Biochemist: The target is a cyclophilin-like protein from Bacillales, possibly just one domain of it, and the binder is a 94-residue minibinder.

Target: MIPIHIIVGGSTFTATLNNNETTQALIAQFPMTIQMKELNGLEKYNDLPEELPAASTERPETIHAGEIMSWSGNTLVLFYQTFSNSYGGYVLLGSVDDPSNLAATLGSGHVQVTWSLAE

Starting design: EEEREEFRRALVELVRELFERGDEEDAIERLSEFLKENGIPQEHRLQFLRAFLKAFRKFKRKGKSEEEREEIFEEFVEEIKAIIEAMEEEEEER

A model of the two together, with the target as the first chain:
Amino acid sequence: MIPIHIIVGGSTFTATLNNNETTQALIAQFPMTIQMKELNGLEKYNDLPEELPAASTERPETIHAGEIMSWSGNTLVLFYQTFSNSYGGYVLLGSVDDPSNLAATLGSGHVQVTWSLAE
Amino acid sequence: EEEREEFRRALVELVRELFERGDEEDAIERLSEFLKENGIPQEHRLQFLRAFLKAFRKFKRKGKSEEEREEIFEEFVEEIKAIIEAMEEEEEER
Repeated sequence: MIPIHIIVGGSTFTATLNNNETTQALIAQFPMTIQMKELNGLEKYNDLPEELPAASTERPETIHAGEIMSWSGNTLVLFYQTFSNSYGGYVLLGSVDDPSNLAATLGSGHVQVTWSLAE
Repeated sequence: EEEREEFRRALVELVRELFERGDEEDAIERLSEFLKENGIPQEHRLQFLRAFLKAFRKFKRKGKSEEEREEIFEEFVEEIKAIIEAMEEEEEER
């Protein structure tokens, strides 16, 4: 498990990533400060410049607030709501340790997010 | 029903416009509003938006011929039909 920080608007969220080829490719780009775009009131996302390799993708039946995923190879996704899902192409990367205030902190619309290893 | 067919037709017309004119962010906003206006639950709106983004990005790639772009659009139309059909099956299940 790989501890990371997600920094939004002066708040720091701790998160934990799985340790696999996909997450190694992601953290190779850390630290990064990126604009994450709003989608449908459920997630923020960013299209990374590098594809993240994955052996397989998933179609989770439920997505939980705080889950961090890749989608379609290079899209980094941070979910901030829990909902029933029917779409595939996801790779679960990890999750925010305590997502209780995540939605409120992320706000509505696009948001700048800093991703870094938790030193 | 006839409402489903009207919804599908209107959705396809909107998407064609978005493919031709919109940038990605504007297209997502307009599609999201259309889906809300038509009463699509939030979870299913995400499904439509994901399918749209995948197709939209393929449509906008450099070097595509007009013929290739039309094929991408038609694939998306088929995916829309599949999503609508799945939604109806969920509503009918006991």

What is the site like?

Structural biologist: It spans several strands and loops. The target offers greasy surfaces at Leu39, Leu42, Trp71, Phe83 and Tyr87, mixed with polar Asn40 and charged Lys37, Glu43 and Asp47. The binder lays helix 3 across them, with helix 2 alongside. All structures and binding outcomes here are computed from models, not measured.

Biochemist: What happens with L46Q/R57T in the binder?

Structural biologist: That mutant is expected to be a stronger binder and becomes the current lead. In helix 3, Leu46 rested against the target's Leu39, Asn40, Leu42 and Phe83. Gln46 still meets Leu42 and Phe83, and its amide hydrogen-bonds to the target's Asn40 and Glu43. Thr57 gives up arginine's salt bridge to the target's Asp47 and hydrogen bond to Thr75. Glutamine's fit to a partly polar spot may outweigh that loss, though neither mutation appears alone.

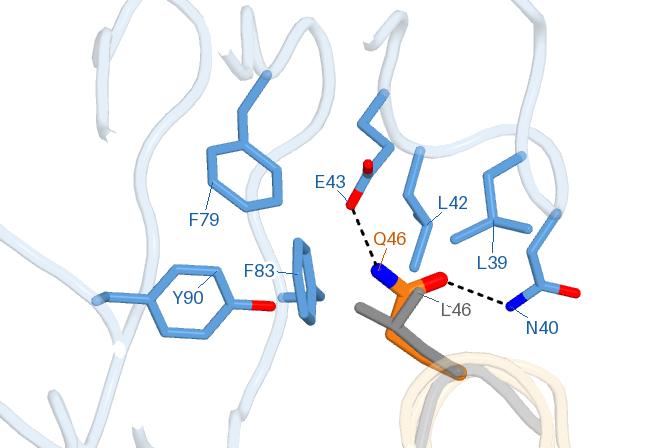
L46Q, with the old side chain gray, the new one orange and target residues blue, including Asn40, Leu42, Glu43 and Phe83. Here and below, any dashes link polar atoms that lie close in one sampled model; the description keeps to bonds found in a majority of the models.

Biochemist: And E25T/L53D on that lead?

Structural biologist: It is predicted to weaken binding greatly, and the binder cannot be placed reliably. In the lead, Glu25 of helix 2 hydrogen-bonds to the target's His110, while Leu53 of helix 3 covers its Leu39. Putting a carboxylate against that hydrocarbon is a plausible cause.

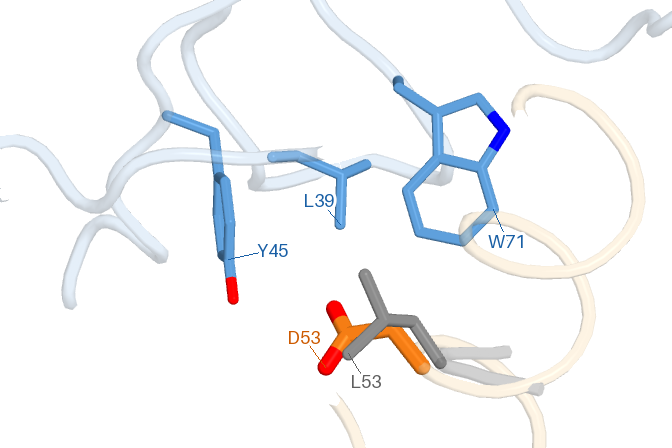
L53D laid onto the earlier pose, near the target's Leu39, Tyr45 and Trp71.

Biochemist: How about R45K/R50L?

Structural biologist: This is expected to hurt badly. No trustworthy arrangement emerges. Both positions are in helix 3, where Arg45 only grazes the target's Asn40, but Arg50 forms a salt bridge with the target's Glu43 and lies against Trp71 and Tyr87. Leucine could offer greasy contact but no charge.

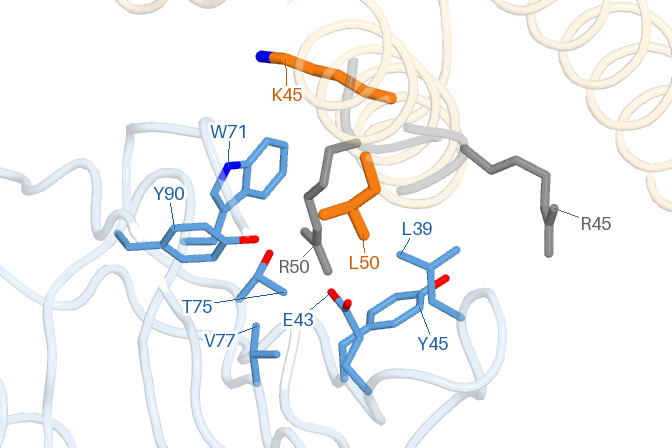
R50L and R45K, with the target's Leu39, Glu43, Trp71 and Tyr90.

Biochemist: What does R50N/K54S do?

Structural biologist: A much weaker binder is expected, with its position left uncertain. The lead's Arg50 and Lys54, a helical turn apart, both lean on the target's Trp71. Short, neutral replacements would probably uncover that ring and forfeit the salt bridge.

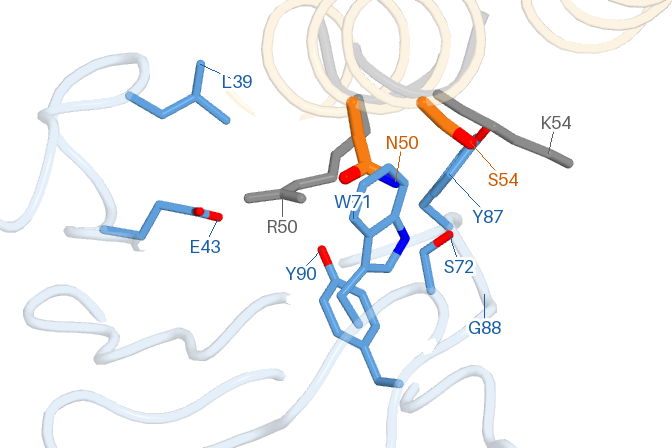
R50N and K54S overlaid on the earlier pose, beside the target's Glu43, Trp71 and Tyr87.

Biochemist: And E43Q/R45K?

Structural biologist: Binding is predicted to weaken sharply, again without a dependable complex. The binder's own Glu43, in helix 3, touches the target's Phe83 and Ser84 and hydrogen-bonds to the Ser84 backbone. Glutamine could in principle do likewise, and Arg45 makes little contact, so the contacts don't explain so large a drop.

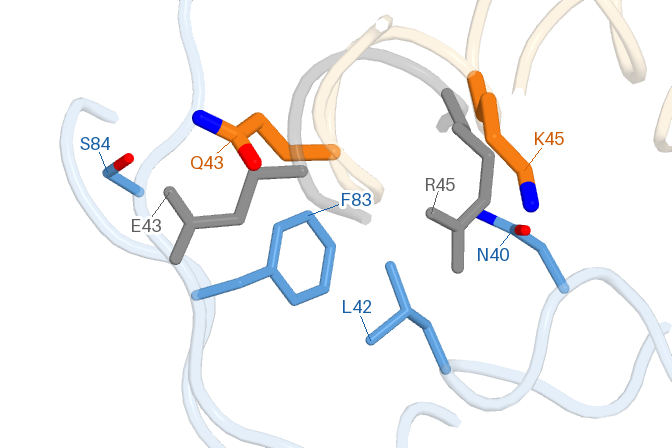
E43Q and R45K near the target's Asn40, Phe83 and Ser84.

Biochemist: What about Q42W/R45S/Q46V?

Structural biologist: Together they are expected to hurt severely, and the docking is unresolved. The lead's Gln42, early in helix 3, touches the target's Leu42 and makes hydrogen bonds with Asn40 that involve both backbones. Bulky tryptophan might disturb that close approach, while valine cannot supply Gln46's side-chain hydrogen bonds. With Arg45 also replaced, much of the setting around the target's Asn40 changes.

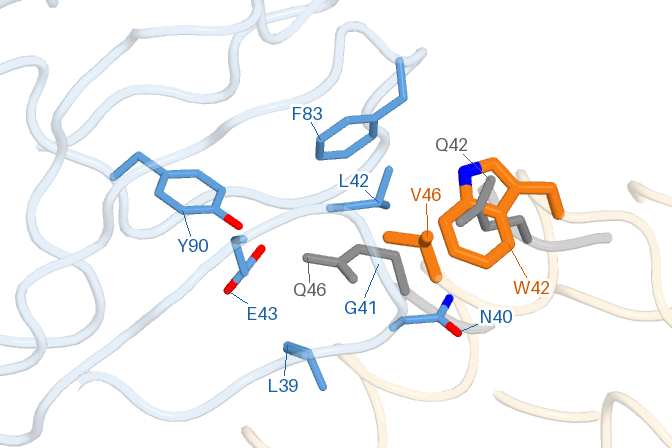
Q46V and Q42W around the target's Asn40, Leu42, Glu43 and Phe83.

Biochemist: How does R45Q/L49D/R50Q fare?

Structural biologist: It is expected to be a far weaker binder, with no credible placement. Leu49 of helix 3 normally sits against the target's Leu39 and Asn40. Aspartate would bring charge to that partly greasy patch, just as the binder loses Arg50's pairing with the target's Glu43. Either could be costly.

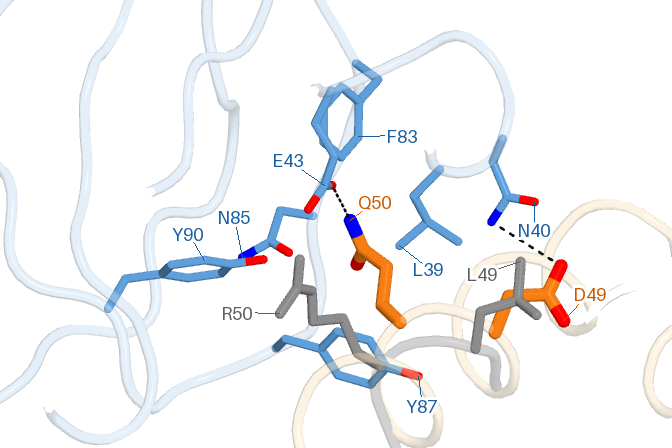
R50Q and L49D, with the target's Leu39, Asn40, Glu43 and Tyr87.

Biochemist: And E24W/E43N?

Structural biologist: This one is predicted to weaken binding. Glu24, in helix 2, had a salt bridge to the target's Lys37 and a hydrogen bond to Tyr45, despite sitting near the like-charged Asp47. Trp24 merely brushes Lys37. The binder's Asn43 retains the Phe83 contact and the bond to the Ser84 backbone. Elsewhere, the binder gains contacts with Tyr87, and its Arg50 meets Leu39 while Ile28 and Leu49 leave it. Losing Glu24's polar partners may contribute.

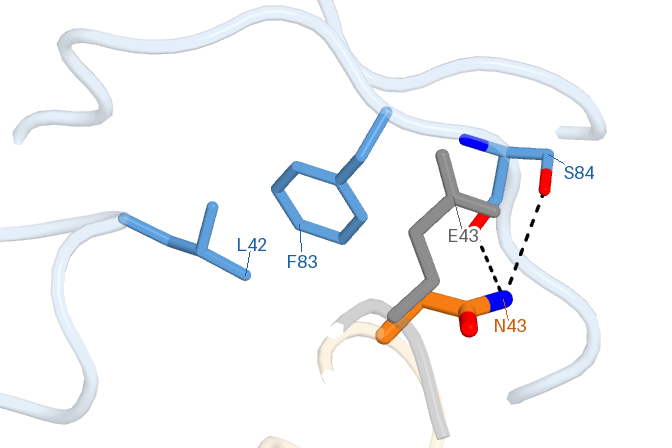
E43N beside the target's Leu42, Phe83 and Ser84.

Biochemist: What of R45M/R50K?

Structural biologist: The pair is expected to hurt a great deal, leaving the binding mode in doubt. Lysine preserves Arg50's charge, but lacks the flat guanidinium group that suits both a carboxylate and aromatic rings. Charge alone may be insufficient, although Met45 could share the blame.

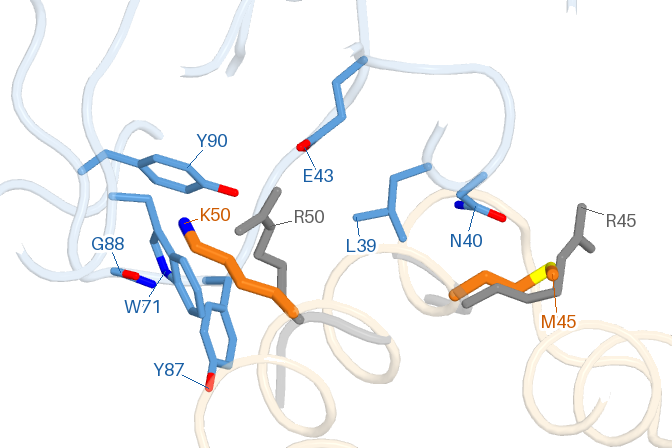
R50K and R45M superimposed on the earlier pose, near the target's Asn40, Glu43, Trp71 and Tyr87.

Biochemist: And R50K within E24Q/R50K/A51S?

Structural biologist: Much weaker binding is predicted, and no convincing complex forms in the model. Besides replacing Arg50, this removes the charge Glu24 presents to the target's Lys37 and adds a hydroxyl where Ala51 of helix 3 meets its Tyr87. Arg45 is intact this time, which adds to the suspicion about Lys50.

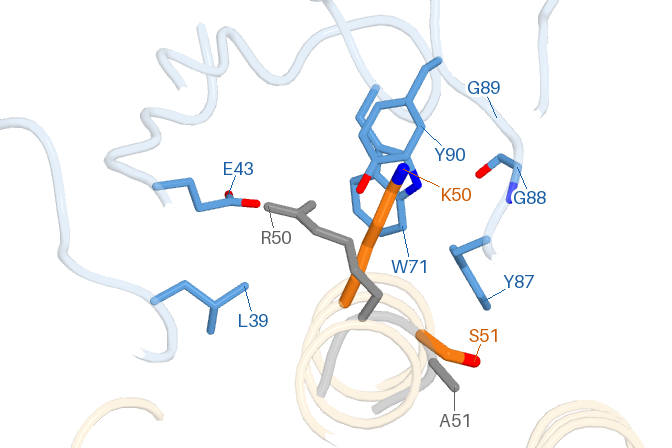
R50K and A51S laid onto the earlier pose, with the target's Glu43, Trp71 and Tyr87.

Biochemist: What comes of R4A/T57K?

Structural biologist: It is predicted to strengthen binding and becomes the current lead, retaining Gln46. Position 4, in helix 1, has no persistent target contact either way. Thr57 had none either, but Lys57 stretches along the target's Trp71 and hydrogen-bonds to Ser72, including its backbone, and to Asn74 and Thr75. A long chain with a donor tip suits that ring and its polar surroundings, making lysine the likelier contributor.

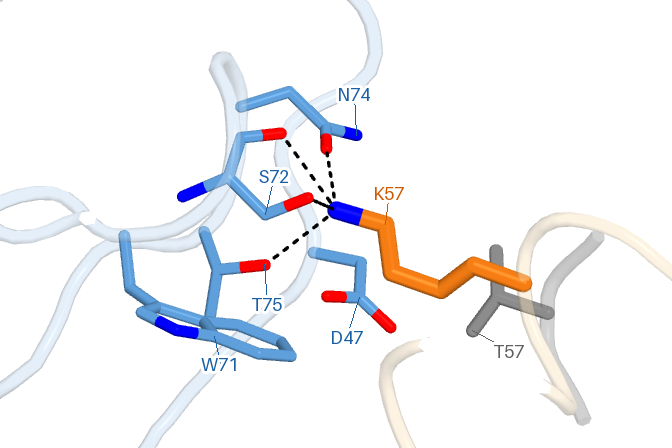
T57K with the target's Trp71, Ser72, Asn74 and Thr75.

Biochemist: How does Q46H/E79D compare with that lead?

Structural biologist: A weaker binder is expected. His46 fits against the target's Leu39, Asn40, Leu42 and Phe83 and still hydrogen-bonds to its Glu43, but the bond to Asn40 disappears. In helix 4, Asp79 keeps Glu79's hydrogen bond to the target's Tyr87. The missing Asn40 bond is the more visible explanation.

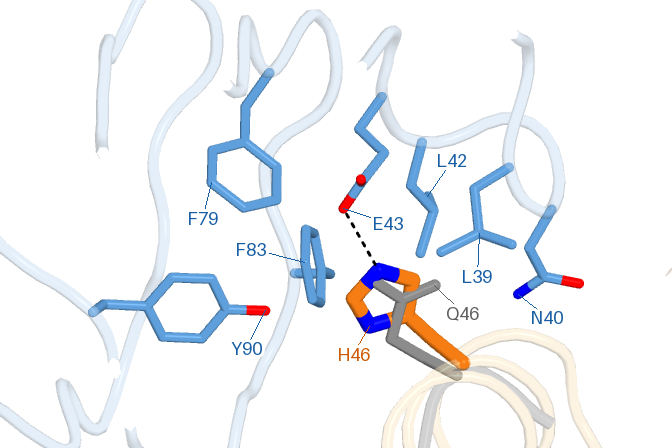
Q46H among the target's Leu39, Asn40, Leu42, Glu43 and Phe83.

Biochemist: And E25K/I28V/Q46M?

Structural biologist: That combination is expected to hurt considerably. Met46 fills glutamine's spot without its hydrogen bonds. In helix 2, Val28 scarcely reaches the target's Leu39, which Ile28 covered, and Lys25 lies against the target's His110 whereas Glu25 met Lys37, perhaps reflecting charge repulsion. The binder's Lys57 also trades a Ser72 hydrogen bond for a salt bridge to Asp47.

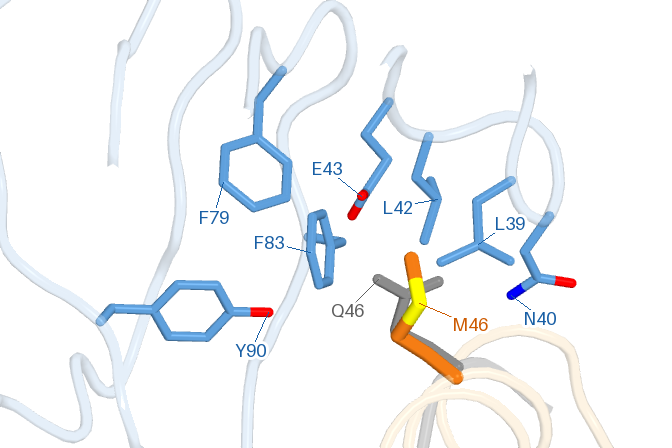
Q46M near the target's Asn40, Leu42, Glu43 and Phe83.

Biochemist: What about Q46S/Q47H?

Structural biologist: It is predicted to weaken binding substantially. Ser46 hydrogen-bonds to the target's Asn40 but seems too short for its Glu43, Leu42 and Phe83. Next door, Gln47's bond to the target's Ser86 gives way to histidine resting on Tyr87. The binder's Glu24 loses its salt bridge, and Lys57 shifts from Trp71 toward Asp47. An Asn40 bond by itself apparently isn't enough at position 46.

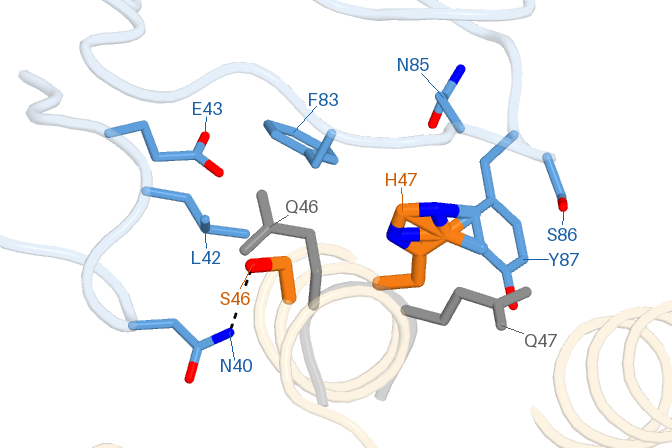
Q46S and Q47H, with the target's Asn40, Glu43, Ser86 and Tyr87.

Biochemist: And R45E/E79S?

Structural biologist: Expect a much weaker binder. In this lead, Arg45 hydrogen-bonds to the target's Asn40, which Glu45 hardly contacts. Ser79 no longer reaches the target's Tyr87, and the binder's Lys57 drops a bond to Ser72. These peripheral hydrogen bonds may matter collectively.

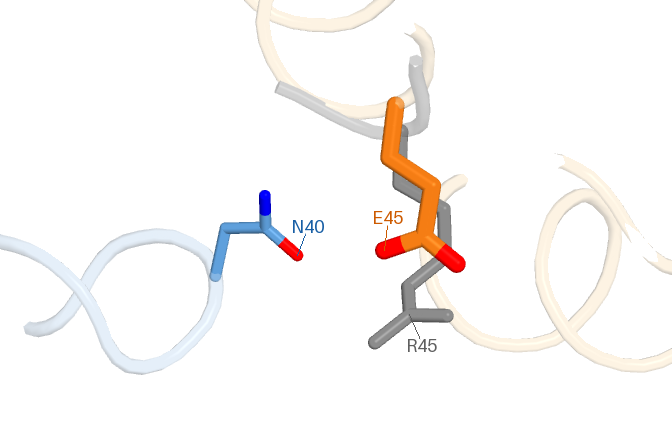
R45E beside the target's Asn40.

Biochemist: How does R45H/R50M do?

Structural biologist: A large weakening of binding is predicted. Met50 keeps contact with the target's Trp71 and Tyr87, but lacks arginine's salt bridge to Glu43 and hydrogen bond to Tyr90. His45 loses the bond to the target's Asn40, and the binder's Gln42 lets go of Asn40 and Leu42. Covering the rings seems insufficient without the polar links.

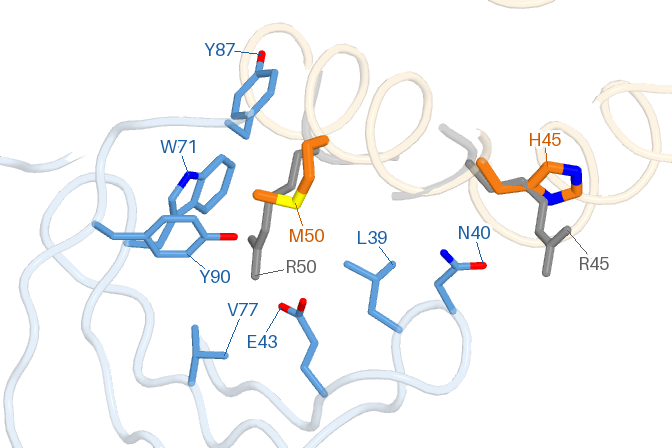
R50M and R45H, with the target's Asn40, Glu43, Trp71, Tyr87 and Tyr90.

Biochemist: What happens with E13P/Q47A?

Structural biologist: Predicted binding is about unchanged, so the lead stays. Position 13, in helix 1, makes no lasting target contact before or after. Ala47 exchanges the hydrogen bond to the target's Ser86 for contact with Tyr87, suggesting that bond is dispensable.

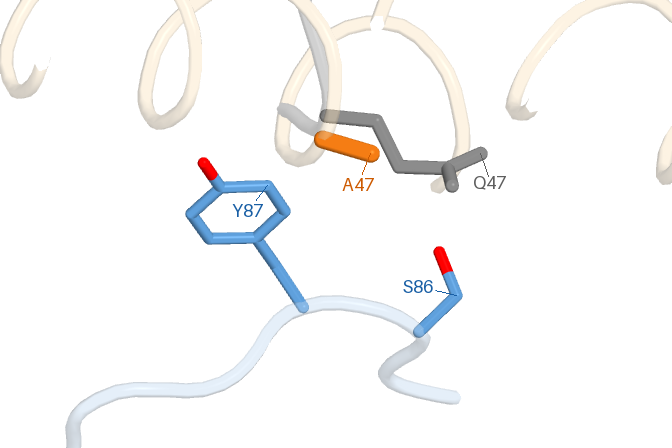
Q47A beside the target's Ser86 and Tyr87.

Biochemist: And E25D/S32T/Q47A?

Structural biologist: This is expected to help, and it becomes the current lead. Glu25 simply lay against the target's Lys37, whereas Asp25 forms a salt bridge with it, as Glu24 loses its own. Thr32, in helix 2, skims the target's Asn40, which serine did not steadily contact, and Ala47 only grazes Ser86 and Tyr87. The shorter acid may place its charge better, but no mutant isolates it.

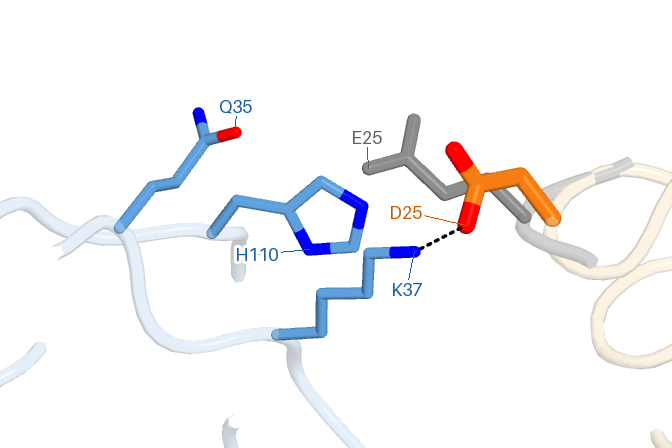
E25D with the target's Gln35, Lys37 and His110.

Biochemist: Which design is best overall?

Structural biologist: That one, carrying R4A/E25D/S32T/L46Q/Q47A/R57K relative to the start. It is expected to be a far stronger binder, and its interface is modeled with confidence.

Final design: EEEAEEFRRALVELVRELFERGDEDDAIERLTEFLKENGIPQEHRQAFLRAFLKAFKKFKRKGKSEEEREEIFEEFVEEIKAIIEAMEEEEEER

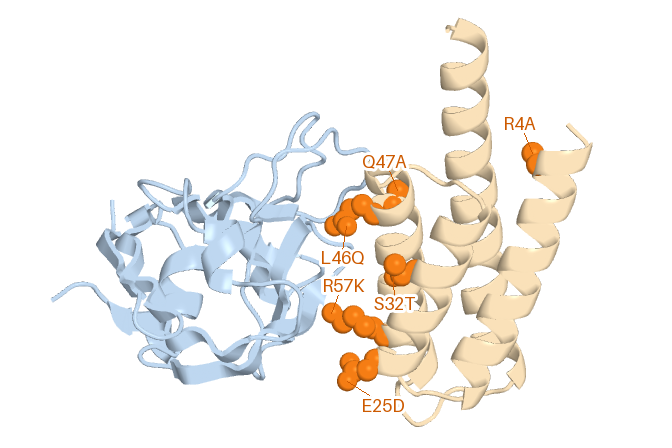
The final complex, with the target pale blue, the binder pale orange and side chains that differ from the start as orange spheres.

Biochemist: So what does this target want from a binder?

Structural biologist: The predictions favor a helix of long side chains that combine surface contact with polar bonding. On the binder, that means Arg50 for the target's Glu43, Trp71, Tyr87 and Tyr90, Gln46 for its Asn40 and Glu43, and Lys57 for Trp71 and the polar residues beside it. The binder's Gln42 and Arg45 hold Asn40, its Lys54 adds cover on Trp71, and its Ala51 and Glu79 meet Tyr87. The models also favor hydrophobic Ile28, Leu49 and Leu53 around the target's Leu39, and acids at binder positions 24 and 25 near its Lys37 and Tyr45. Binder position 47 tolerates alanine.

Since the mutations came in groups, individual roles remain inferences. Still, the predictions argue against replacing Arg50, even with lysine, giving up Gln46's reach or hydrogen bonds, changing the binder's Glu43 or Arg45, placing acids against the target's Leu39, or facing its Lys37 with a positive charge.